The target, a winged helix-turn-helix transcriptional regulator from Pseudoclavibacter: MVVTPTPDFAWPGAASAAPLDAASANALAHGLQVLADPTRLRILSLVAANPDRPTTVTELVAALGCAQSTASHHLRVLVDGGYLSYERSGTWGLYRLEAPRLLETSASIRPR

The starting design, a 76-residue minibinder: SESSERLSREVEEQADEALASLPPDSPHARRLRRARAAAEDNVEVASEVLVEAIRSGDPDAMRAMLLEFLRAIRRS

Predicted complex (target, then binder):
Amino acid sequence: MVVTPTPDFAWPGAASAAPLDAASANALAHGLQVLADPTRLRILSLVAANPDRPTTVTELVAALGCAQSTASHHLRVLVDGGYLSYERSGTWGLYRLEAPRLLETSASIRPR
Amino acid sequence: SESSERLSREVEEQADEALASLPPDSPHARRLRRARAAAEDNVEVASEVLVEAIRSGDPDAMRAMLLEFLRAIRRS
């Protein structure tokens, strides 16, 4: 095992991670706002229920009981936030959970 | 797969650690511990508590509840 000495620079009283800069704070706030919606959390749970295969808009509309335009709006918000990935396969739009993105958001709140 | 199992172990470990690090009297922590102990479907509880934690602005609660939500949806 190799231990590389690193100059440590810490803010006064720092028992926690370094302060966020403005860009990182904006990114975190946006990411949290995407998650602060019960319908979007339900979509994430539905997609996660089948981890070995992607989920279609039709399946989500059926499970949510909402208009397709409503489901598509939430899916766009989740994809733009990085919490779902989108892939086109023929005529089908396919969505997968981006679990590493959720971990990244948690780390941005309180880095370990 | 090995990659998926490794991610699941990491999520489990971080969620457990984050929940344990909350104050013992935290309302968020008590609610999640009760849901886990009752062997209930904790996805609904985790979702509700996550929204509440984000709105409260408490960073320790937000991190713990986000990890717990991720844990819950991967187990279901």

The site is mostly helical and rich in leucine, spanning target residues Leu32 to Ala49 and Leu97 to Arg110. The binder meets it with helices 1, 3 and 4. All structures and outcomes here are computed, not measured. Each candidate is built from the best design so far and compared with it.

Q: Would R63Q make predicted binding worse or better?

A: Far worse. In binder helix 4, Arg63 lies against target Ser106, Ile109 and Arg110. Glutamine removes a like charge near target Arg112 and adds hydrogen bonds, so the contacts do not readily explain the loss.

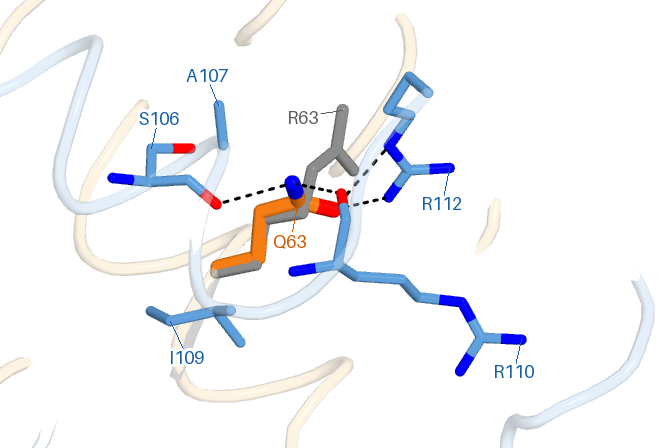
R63Q, with the old side chain gray, the new one orange, and target residues including Ser106, Ile109, Arg110 and Arg112 blue. These views use one predicted model apiece and draw its polar contacts as dashes; the discussion ignores those that don't recur across predictions.

Q: Does L50A help or hurt?

A: It hurts the prediction badly. Leu50, in binder helix 3, rests on target Leu41. With alanine, no reliable complex emerges, probably because a methyl group is too short to cover that leucine.

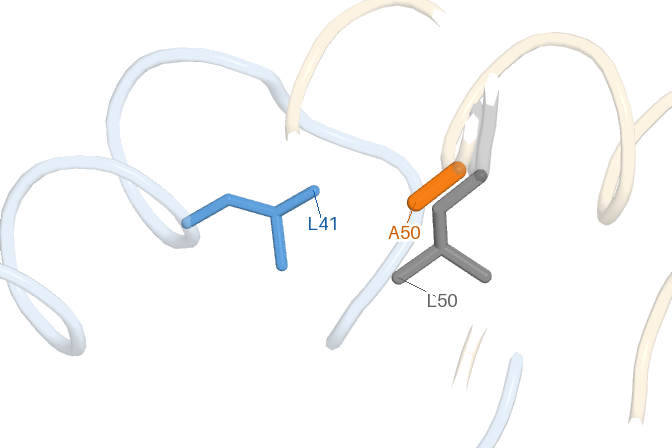
L50A beside target Leu41.

Q: Does D60A compromise predicted binding?

A: No, it stays about the same. Asp60 in binder helix 4 forms a salt bridge with target Arg110, whereas alanine only grazes target Pro111. The bridge seems dispensable, but the substitution is not kept.

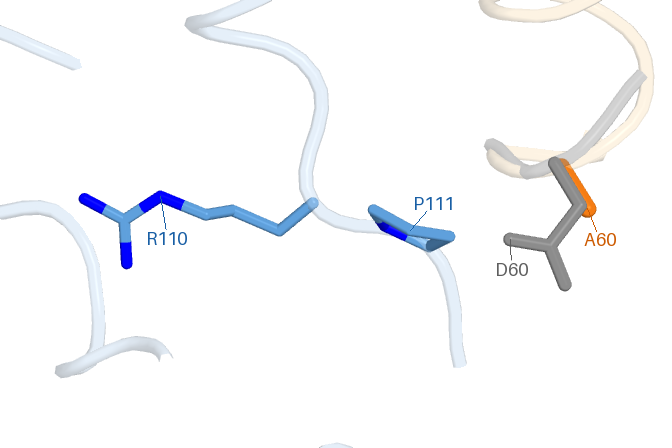
D60A with target Arg110 and Pro111.

Q: Would F69Y make the modelled interface worse or better?

A: Much worse. Phe69 in binder helix 4 sits against target Leu41 and Leu44. Tyrosine keeps those contacts and hydrogen-bonds to the Leu41 backbone. Burying its hydroxyl may cost more than the bond repays.

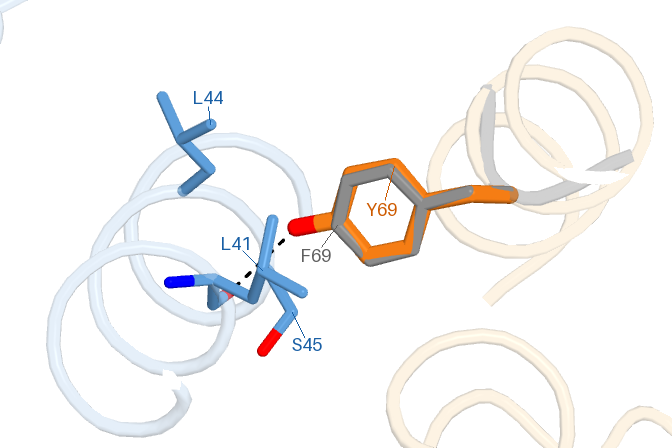
F69Y with target Leu41, Leu44 and Ser45.

Q: Do L50M, D60E and L66Q together help or hurt?

A: They hurt greatly, leaving no dependable predicted complex. Binder Leu50 normally meets target Leu41, Asp60 pairs with target Arg110, and Leu66 in helix 4 nestles against target Leu35, Thr105 and Ser106. Polar glutamine in that core is a plausible culprit, though no substitution is isolated.

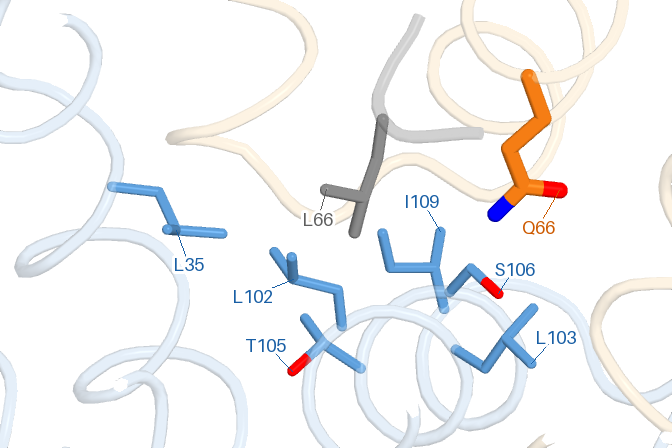
L66Q, overlaid on the earlier design's pose, near target Leu35, Thr105 and Ser106.

Q: Do V11A, D60S and L70F compromise predicted binding?

A: Yes, it is weaker. In helix 4, binder Phe70 touches target Ala99, Leu102 and Leu103 as leucine does, while Ser60 gives up the salt bridge. In helix 1, binder Ala11 and Leu7 settle onto target Leu103. Binder Arg63 leaves target Ser106, suggesting a shifted fit that cannot be assigned to one substitution.

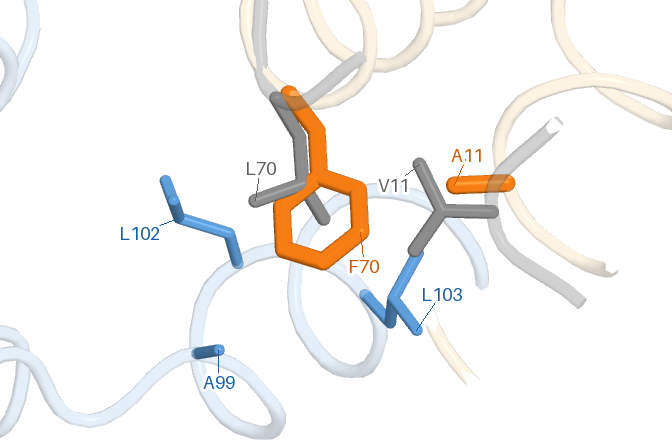
L70F and V11A with target Ala99, Leu102 and Leu103.

Q: Would I73T make expected binding worse or better?

A: Far worse. Ile73, late in binder helix 4, fits among target Ser45, Ala48 and Leu97. With threonine the binder's placement becomes uncertain, perhaps because a smaller, polar side chain fills that space poorly.

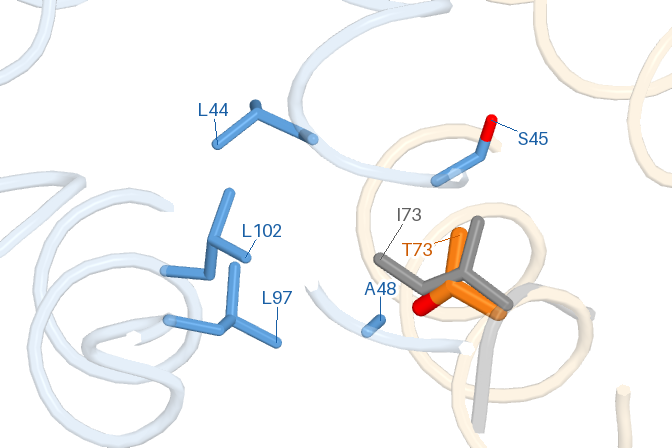
I73T among target Ser45, Ala48 and Leu97.

Q: Do V51A, I54K and F69M help or hurt?

A: They hurt severely, and no convincing complex is predicted. In binder helix 3, Val51 originally skims target Leu35, Asp37 and Leu41, and Ile54 covers target Leu32, Leu35 and Ala36. A charge on this nonpolar patch could be responsible, as could shrinking Val51 or losing the binder's Phe69 ring.

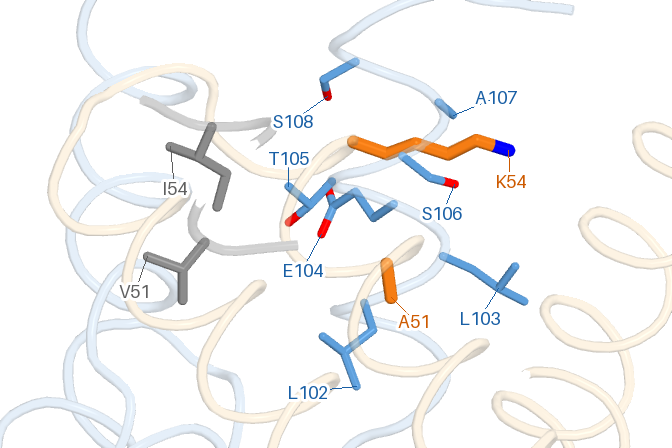
I54K and V51A, overlaid on the earlier design's pose, with target Leu102 through Ser108.

Q: Does I54S compromise modelled binding?

A: Yes, heavily. Serine loses isoleucine's hold on target Leu32 and Leu35 and only brushes Ala36. A new hydrogen bond from binder Arg63 to the target Ser106 backbone does not compensate, suggesting that position 54 needs nonpolar bulk.

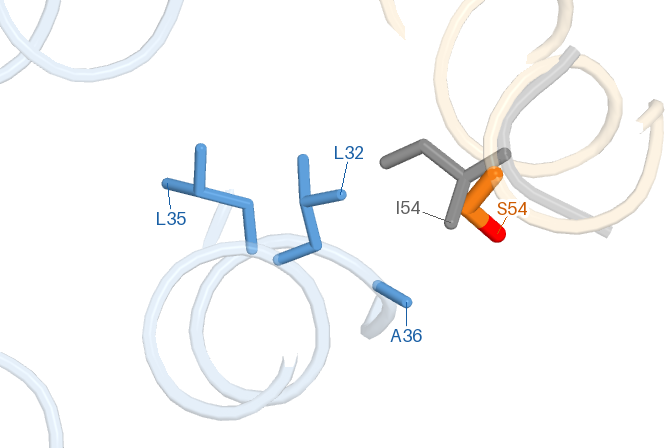
I54S with target Leu32, Leu35 and Ala36.

Q: Would L66N make predicted binding worse or better?

A: Much worse. Asparagine trades leucine's close fit against target Leu35, Thr105 and Ser106 for hydrogen bonds to target Ser106 and the Leu102 backbone. Polar bonds appear a poor replacement for hydrophobic packing here.

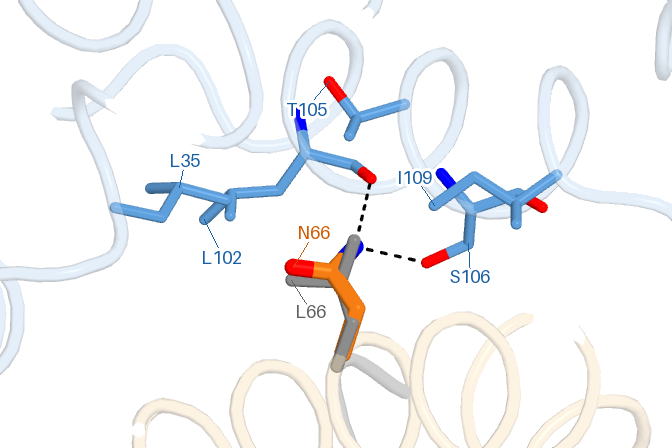
L66N with target Leu35, Leu102, Thr105 and Ser106.

Q: Do M62W, L67S and F69L help or hurt?

A: They hurt sharply, and the prediction cannot place the binder reliably. All lie in binder helix 4, where Met62 meets target Leu32 and Ile109, Leu67 meets target Ser106, and Phe69 covers target Leu41 and Leu44. Tryptophan may crowd its neighbours while the smaller residues leave gaps, but these effects cannot be separated.

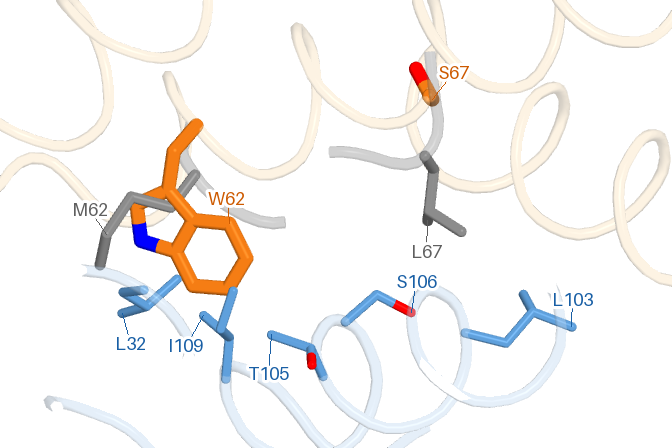
M62W and L67S, overlaid on the earlier design's pose, near target Leu32, Ser106 and Ile109.

Q: Does S76Q compromise predicted binding?

A: No, it is predicted to strengthen it. Ser76, the binder's last residue, makes no lasting target contact. Glutamine hydrogen-bonds to the target Ser45 backbone and leans on Ala49, its extra length apparently extending the interface. This candidate becomes the best design so far.

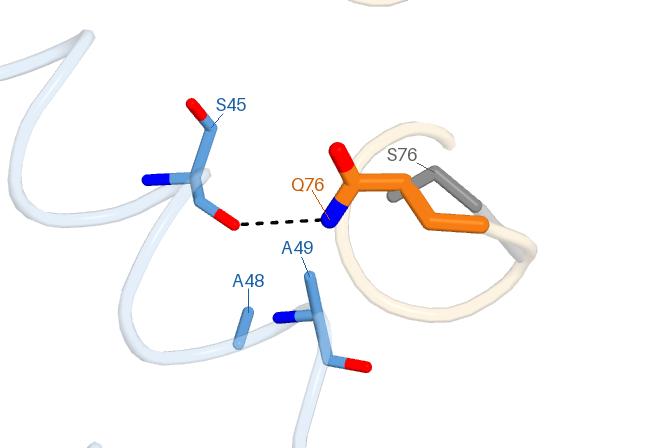
S76Q with target Ser45, Ala48 and Ala49.

Q: Do A39G, E48R and V51I help or hurt?

A: They help in the prediction. Binder Val51 only skims the target, whereas the larger isoleucine presses against target Ala36, Asp37, Pro38 and Leu41. Binder positions 39, in a loop, and 48, in helix 3, have no stable target contact before or after. Ile51 is the likeliest contributor, though it is not tested alone. All three join S76Q in the best design so far.

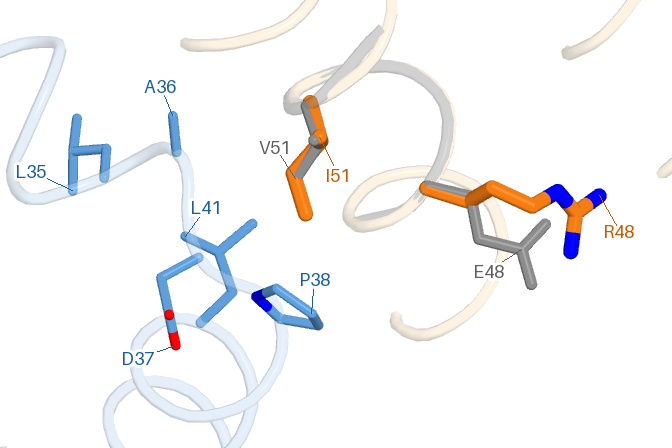
V51I and E48R with target Ala36, Asp37, Pro38 and Leu41.

Q: Would I51N make expected binding worse or better?

A: Far worse. Asparagine is similar in size to isoleucine but polar, and it makes only glancing contact with the same target patch. Binder Glu10 also loses target Leu103, and binder Pro59 loses target Arg110. Position 51 seems to need a hydrophobic side chain.

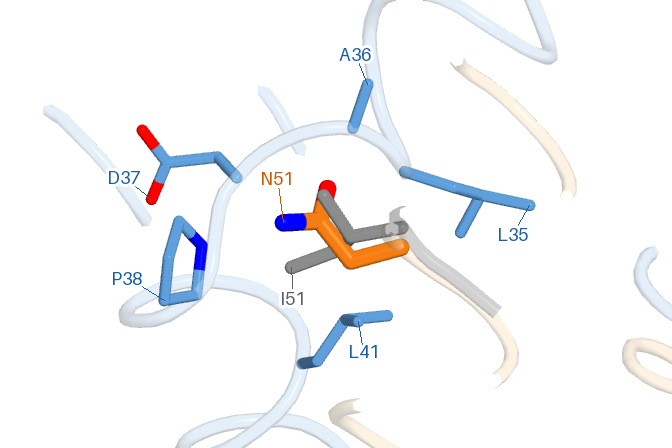
I51N beside target Ala36, Asp37, Pro38 and Leu41.

Q: Do M62K, L66I and R74Q, all in helix 4, help or hurt?

A: They hurt the prediction greatly. Binder Ile66 keeps target Ser106 but loses Leu35 and Thr105. Binder Lys62 rests on target Ile109, which methionine now only grazes, and position 74 stays in faint contact with target Ala99. Isoleucine's different branching may spoil the fit, although the other substitutions could contribute.

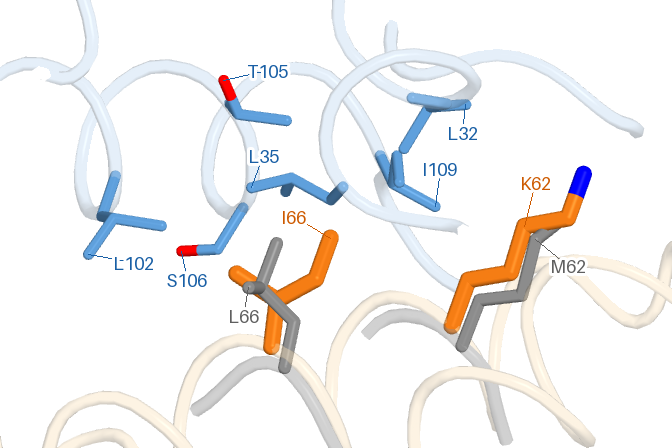
L66I and M62K with target Leu35, Thr105, Ser106 and Ile109.

Q: Do I51V, M65L and Q76S compromise modelled binding?

A: Yes, severely. Binder Val51 loosens the contact around target Pro38 and Leu41, and binder Ser76 no longer reaches target Ser45 or Ala49. Position 65 in binder helix 4 has no steady contact either way. The two reversions probably explain the loss, and the retained Gly39 and Arg48 do not prevent it.

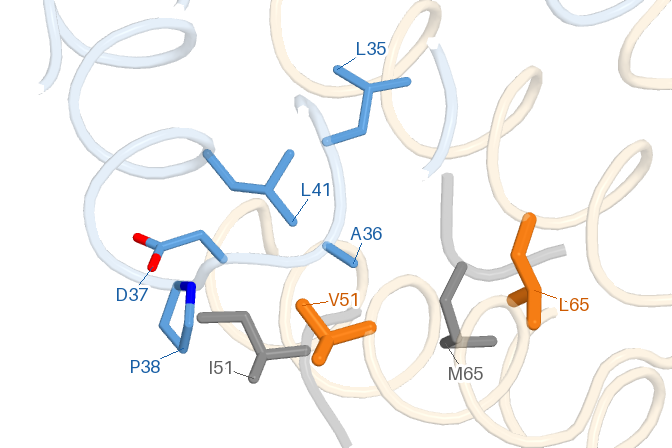
I51V and M65L with target Leu35, Asp37, Pro38 and Leu41.

The best design overall carries A39G, E48R, V51I and S76Q. Its interface is confidently predicted, and it ranks far above the starting design.

Its sequence: SESSERLSREVEEQADEALASLPPDSPHARRLRRARAAGEDNVEVASRVLIEAIRSGDPDAMRAMLLEFLRAIRRQ

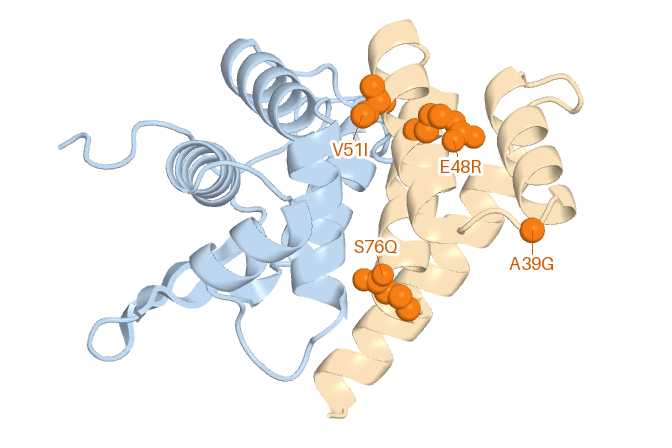
The final complex, with the target pale blue, the binder pale orange, and side chains that differ from the start as orange spheres.

Against this target, the predictions favor a closely fitted hydrophobic face on binder helices 3 and 4. In helix 3, Leu50, Ile51 and Ile54 supply large aliphatic side chains for the target surface from Leu32 to Leu41. In helix 4, the preferred residues are Leu66 against target Leu35, Thr105 and Ser106, Phe69 against target Leu41 and Leu44, and Ile73 against target Ser45, Ala48 and Leu97. Binder Leu70 is probably worth keeping too.

At the edges, the predictions favor arginine at binder position 63 and a glutamine at 76 that reaches the target backbone, while the salt bridge from position 60 appears optional. They disfavor shrinking the core side chains or making them polar, even where that adds a hydrogen bond.